Antibody Fv design against a DinB family protein

The target is a DinB family protein from Actinomycetota.

Target sequence: MDRDALLGREDEAWSAFVDAFAGLPDDRREVEGVVPGWSVKDLVWHCGYWADYVGDVLERISAGQPEPPDQDWEALNTMVAEDGKRLPWDEVIVAAERGRDRARAALIAMSDVTDAAASEFTDETFDHYEEHTAEIAAFAAAGKG

Starting Fv, with heavy chain (HC) and light chain (LC) each numbered sequentially: VH: QVQLQESGPGLVKPSETLSLTCTVSGFSDISNTIHWVRQAPGKGLEWLGVIIAEVLTLYNTPFTSRLTISVDTSKNQFSLKLSSVTAADTAVYYCARFRGGKFRHWGQGTLVTVSS VL: EIVLTQSPDFQSVTPKEKVTITCRASQSIDIDLHWYQQKPDQSPKLLIKHASVLLSGIPSRFSGSGSGTDFTLTINSLEAEDAATYYCQQDLNFRVTFGQGTKLEIK

Every structure here is a computed model, and every effect on binding is predicted from those models rather than measured.

The first candidate makes the change LC S52T in CDR-L2, and predicted affinity is essentially unchanged. Serine and threonine both hydrogen bond to target Asp115, so the extra methyl group appears to matter little. The starting Fv remains the working design.

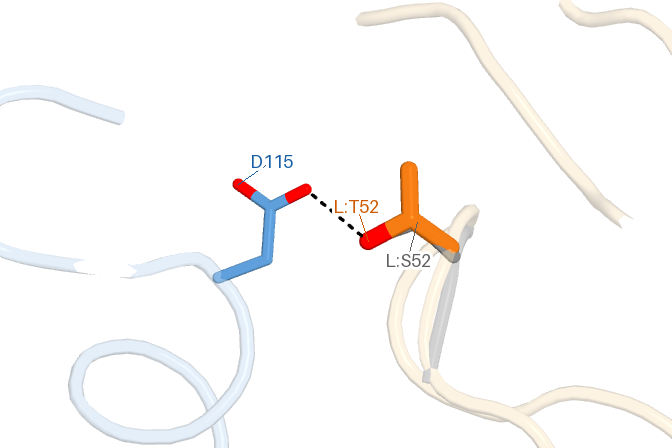
LC S52T beside target Asp115, with the old side chain in gray, the new one in orange and the target in blue. Dashes in these pictures mark polar contacts in a single prediction; the discussion ignores those that don't recur across predictions.

Further along that loop, LC L54S also leaves predicted affinity about level. Neither leucine nor serine makes lasting contact with the target, which probably explains the indifference. The leucine stays.

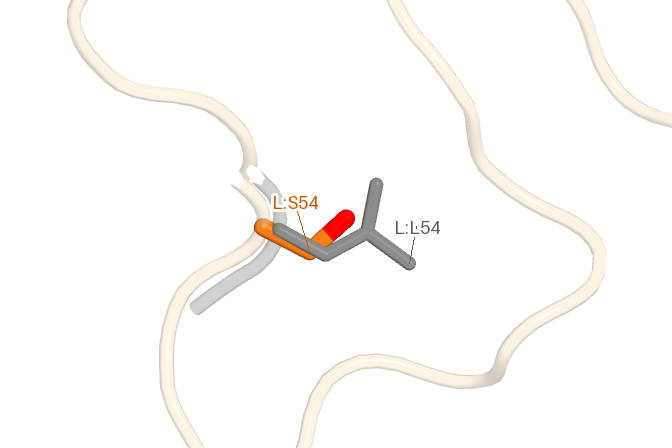
LC L54S, with no target residue near enough to draw.

Combining HC E54I, HC R99A and LC S56Y gives a large predicted loss. HC Arg99, in CDR-H3, lightly brushes target Asn77, His128 and Glu131, while the other two original residues have no consistent partner. The candidate has no reliably modelled binding position. Removing a positive charge near an acidic surface could hurt, but no single change can be blamed, and none is kept.

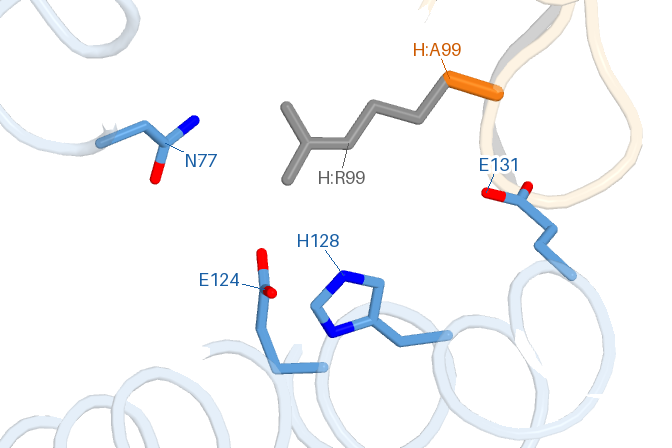
HC R99A with target Asn77, Glu124, His128 and Glu131.

With HC D29L in CDR-H1, predicted affinity falls sharply. The aspartate rests against target Trp38, and although leucine might seem a natural partner for an indole ring, the candidate cannot be placed with any certainty. The carboxylate may support the loop's shape, but the contacts do not settle the cause.

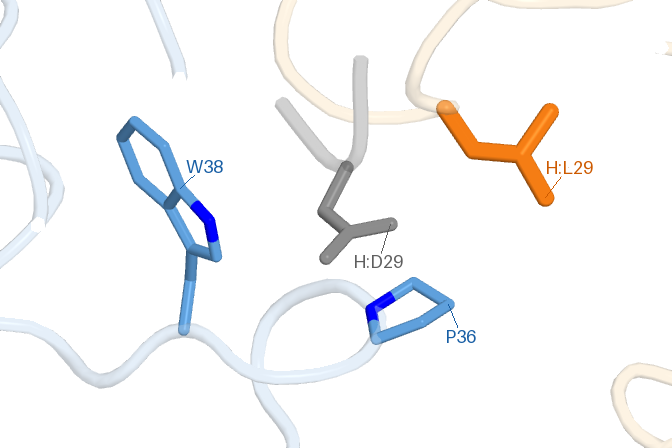
HC D29L, overlaid on the earlier design's pose, near target Pro36 and Trp38.

LC H50Q, in CDR-L2, is expected to reduce affinity greatly. The histidine hydrogen bonds to target Ser119 and lies against both it and Thr122. With glutamine, no dependable pose emerges. An amide can also hydrogen bond, so the fit of the flat ring may be what is missed.

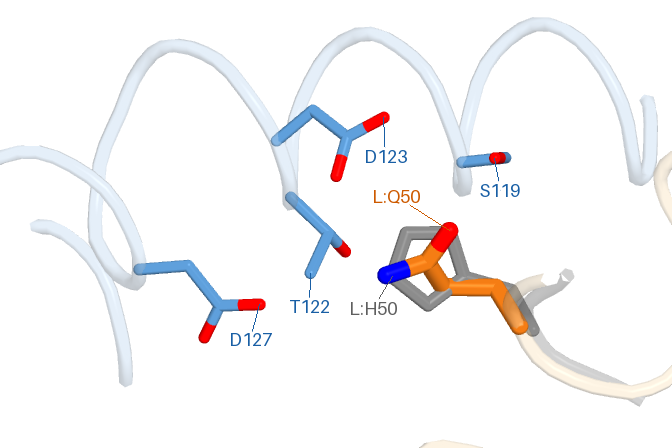
LC H50Q, overlaid on the earlier design's pose, with target Ser119, Thr122, Asp123 and Asp127.

A predicted loss follows HC T33D in CDR-H1. The threonine only grazes target Glu135, and the candidate's placement is uncertain. A plausible reading is that aspartate turns a marginal contact into repulsion between carboxylates.

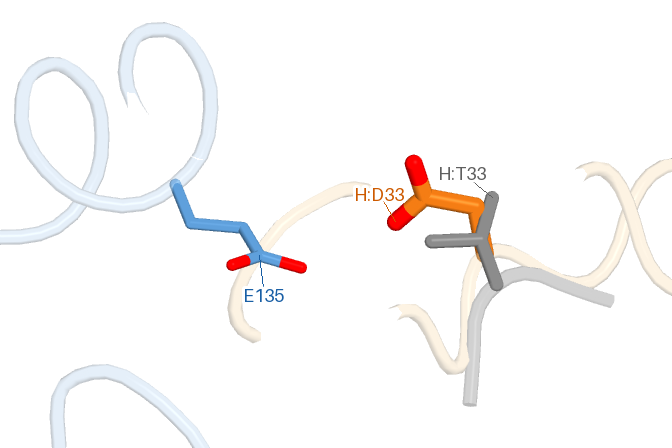
HC T33D next to target Glu135.

The framework change LC K49Y brings a large predicted loss. The lysine forms a salt bridge with target Asp123, which neutral tyrosine cannot reproduce, and the candidate finds no convincing binding position. Positive charge seems important here, even outside the CDRs. The working design is still the starting Fv.

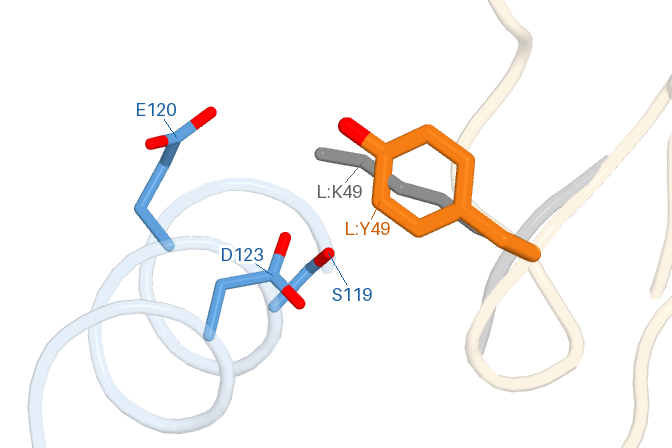
LC K49Y, overlaid on the earlier design's pose, with target Ser119, Glu120 and Asp123.

LC I31P, in CDR-L1, yields a predicted gain. Where isoleucine scarcely reaches target Met1, proline nestles against both Met1 and Phe126. Neighbouring LC Asp30 adds a backbone hydrogen bond to target Arg9, although LC Asp32 loses its salt bridge to that arginine and HC Ile30 loses contact with target Asn77. The compact ring probably suits this hydrophobic patch and may also steady the loop. This candidate becomes the working design.

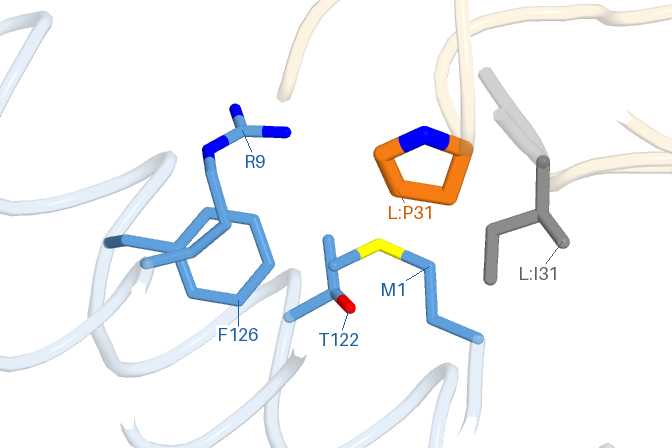
LC I31P among target Met1, Arg9, Thr122 and Phe126.

When HC S28R, HC R99Y and LC V53Y are added together, predicted affinity falls. The Fv shifts on the target. HC Ser28 hydrogen bonds to target Glu74 and Thr78, whereas the arginine reaches target Trp50, Trp73, Asn77 and Glu124. HC Tyr99 replaces glancing contacts with packing along target Asp123, Asp127, His128 and Glu131. LC Tyr53 leaves the valine's site at target Asp115 and Ser119 for Met1, Leu6 and Ala118. Meanwhile the salt bridges from HC Arg97 to target Glu74 and from HC Lys102 to target Asp123 disappear. The new contacts apparently fail to repay the disruption, though the changes cannot be judged separately. All are dropped.

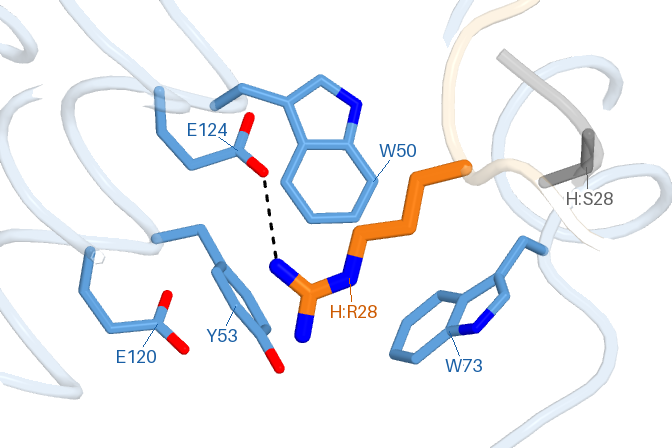
HC S28R, with the old binder overlaid on the new pose, near target Trp50, Tyr53, Trp73, Glu120 and Glu124.

On its own, LC V53T produces a large predicted loss. Threonine is nearly the shape of valine, yet it keeps the contact with target Ser119 and loses that with Asp115. Elsewhere, LC Asp32 regains target Arg9 and LC His50 hydrogen bonds to target Asp127, but HC Arg97 parts from target Glu74 and LC Asp30 from target Met1. Exchanging a methyl for a hydroxyl may disturb how the whole Fv sits, and the valine stays.

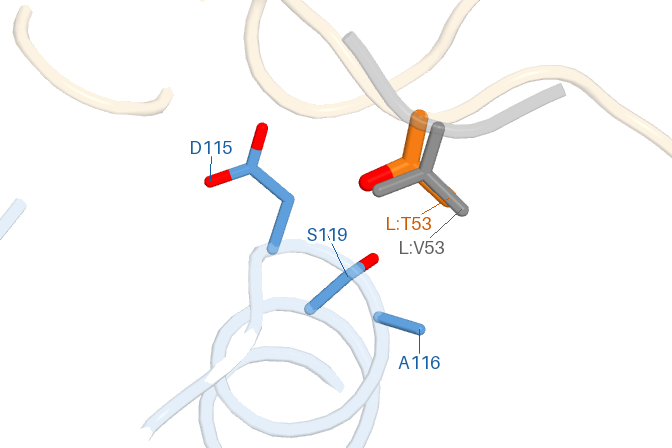
LC V53T with target Asp115, Ala116 and Ser119.

The combination of HC I30P, HC A53G and LC N93T is expected to reduce affinity. HC Ile30 sits against target Trp38, His46 and His132; proline keeps the tryptophan but trades the histidines for target Val35 and Pro36. In CDR-H2, glycine gives up the alanine's packing against target Glu135 and only skims Ala138. LC position 93 has no stable contact either way. HC Arg99 gains a salt bridge to target Glu131, but HC Arg97 again loses target Glu74, and LC Asp91 approaches the like-charged target Asp127. Poorer packing and repulsion could both contribute, and the set is discarded.

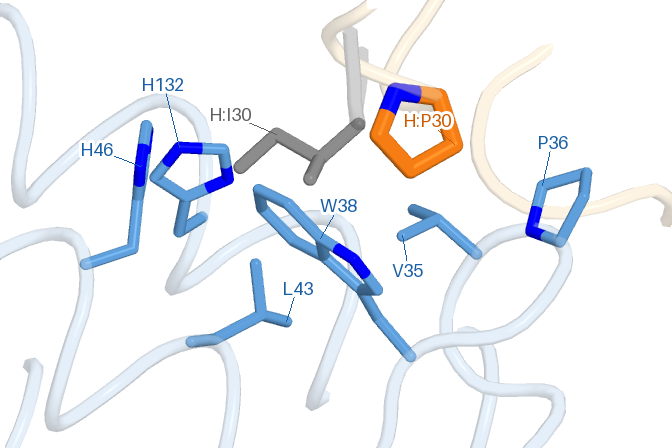
HC I30P with target Val35, Pro36, Trp38, Leu43, His46 and His132.

With HC G100Y in CDR-H3, predicted affinity rises. Glycine offers only a backbone hydrogen bond to target Glu131. Tyrosine preserves it, lies against target Asp123, Glu124 and His128, and hydrogen bonds to Glu124. Next door, HC Arg99 gains packing and a salt bridge with target Glu131. The ring seems to fill unused space while offering a polar tip to a polar surface. The change joins LC I31P in the working design.

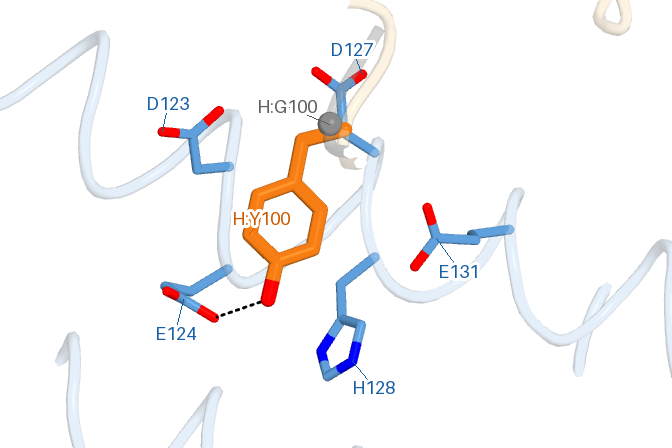
HC G100Y with target Asp123, Glu124, Asp127, His128 and Glu131.

Reversing a charge in CDR-H2 with HC E54R causes a large predicted loss. The glutamate is only just in reach of target Pro36 and Lys144, and the arginine candidate has no trustworthy pose. Repulsion from that lysine is conceivable, but such faint contacts do not explain so large an effect.

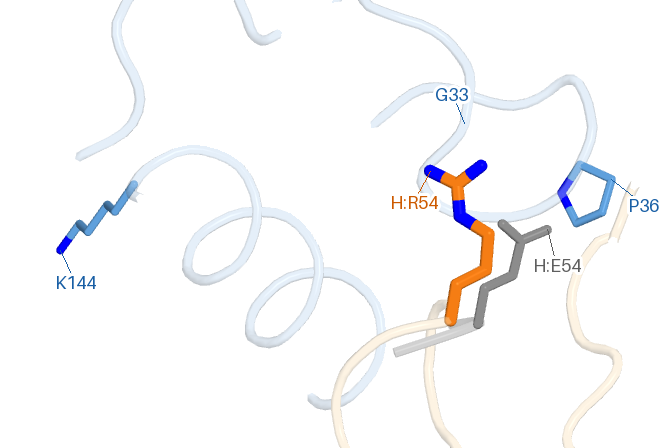
HC E54R near target Gly33, Pro36 and Lys144.

Together, HC I30Y, HC G101R and HC K102R are expected to enhance affinity. HC Tyr30 retains the isoleucine's contacts with target Trp38 and His46, and exchanges His132 for packing and a hydrogen bond with Asn77. HC Arg101, replacing a glycine with no regular partner, forms salt bridges to target Asp127 and Glu130, although it also comes close to the positive target Arg9. HC Arg102 maintains the lysine's bridge to target Asp123.

Around them, LC Pro31 reaches target Thr122 and LC His50 hydrogen bonds to target Asp123, while HC Asp29 lets go of target Trp38 and HC Ser31 of target Glu135. The added charge pairing is an attractive explanation, but the credit belongs to the group, and all three changes enter the working design.

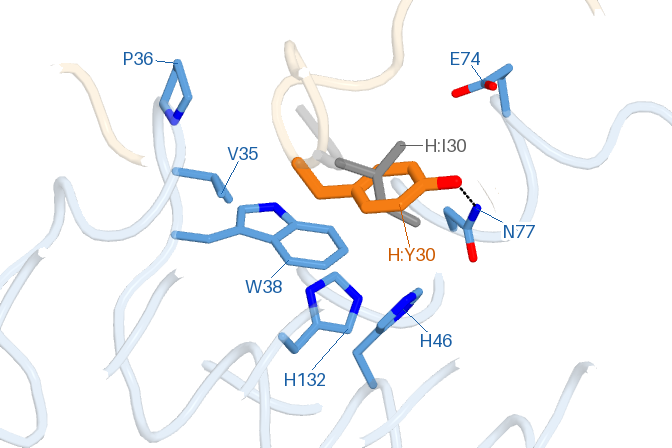
HC I30Y with nearby target residues including Trp38, His46, Glu74, Asn77 and His132.

On this background, LC H50K gives a predicted loss. Lysine still lies against target Ser119 and Thr122 and adds a salt bridge to Asp127, but it lacks the histidine's hydrogen bonds to target Ser119 and Asp123. HC Arg101 also loses target Glu130, and LC Asp30 loses target Met1 and Arg9. The new bridge seems to cost more than it supplies.

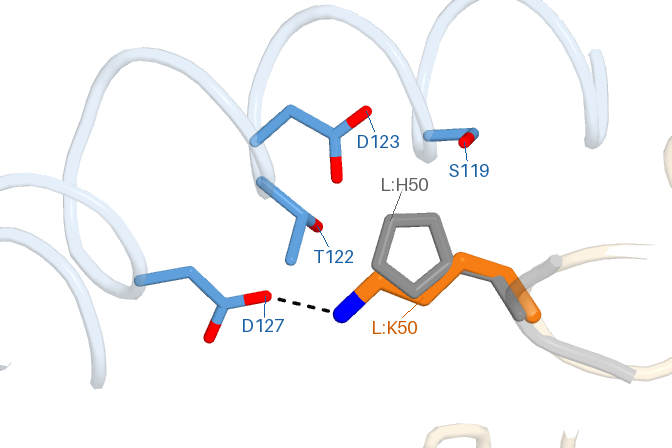
LC H50K with target Ser119, Thr122, Asp123 and Asp127.

With LC H50R, predicted affinity falls steeply. Arginine keeps the histidine's packing and bridges to target Asp123 and Asp127, yet the hydrogen bond to target Ser119 goes, and HC Arg101 and LC Asp30 suffer the same losses as with lysine. Since glutamine, lysine and arginine all fare worse, the site probably depends on histidine's shape and hydrogen bond geometry more than on charge. The histidine stays.

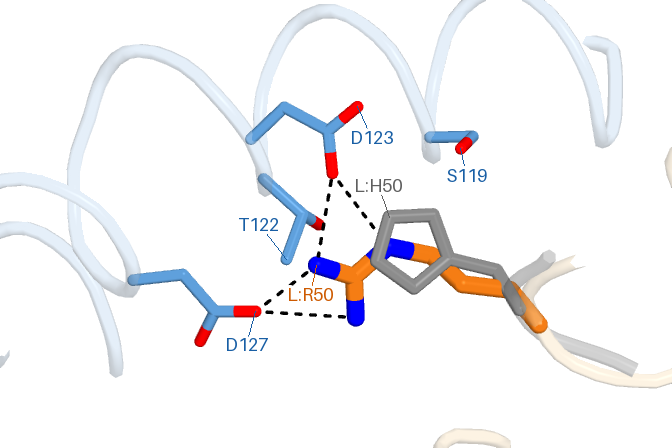
LC H50R with target Ser119, Thr122, Asp123 and Asp127.

The best design overall carries LC I31P with HC I30Y, G100Y, G101R and K102R. It shows a large predicted gain over the start, and its interface is modelled with confidence.

Final sequence: VH: QVQLQESGPGLVKPSETLSLTCTVSGFSDYSNTIHWVRQAPGKGLEWLGVIIAEVLTLYNTPFTSRLTISVDTSKNQFSLKLSSVTAADTAVYYCARFRYRRFRHWGQGTLVTVSS VL: EIVLTQSPDFQSVTPKEKVTITCRASQSIDPDLHWYQQKPDQSPKLLIKHASVLLSGIPSRFSGSGSGTDFTLTINSLEAEDAATYYCQQDLNFRVTFGQGTKLEIK

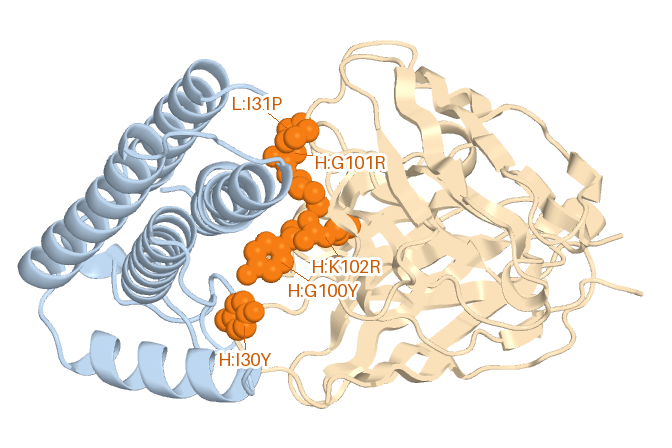
The whole final complex, with the target in pale blue, the binder in pale orange and side chains that differ from the start as orange spheres.

For this largely acidic site, the predictions favor positive side chains placed at specific carboxylates: HC Arg97 and Arg99 at target Glu74, HC Arg101 at target Asp127 and Glu130, and HC Arg102 and LC Lys49 at target Asp123. They also favor rings that both pack and hydrogen bond, namely HC Tyr100 at target Glu124, LC His50 at target Ser119 and, as part of a group of changes, HC Tyr30 by target Trp38, His46 and Asn77. Compact residues complete the fit, with LC Pro31 against target Met1 and Phe126, nonpolar LC Val53 against target Asp115 and Ser119, and HC Ser28 hydrogen bonding to target Glu74.

The predictions argue against an acid at HC position 33, a hydroxyl at LC position 53, leucine at HC position 29, and replacing LC Lys49 or His50. Nor do they reward positive charge everywhere, as HC position 54 and LC position 50 show. They tend to favor new contacts that leave the Fv seated as it is, with the salt bridges to target Glu74 and Asp123 intact.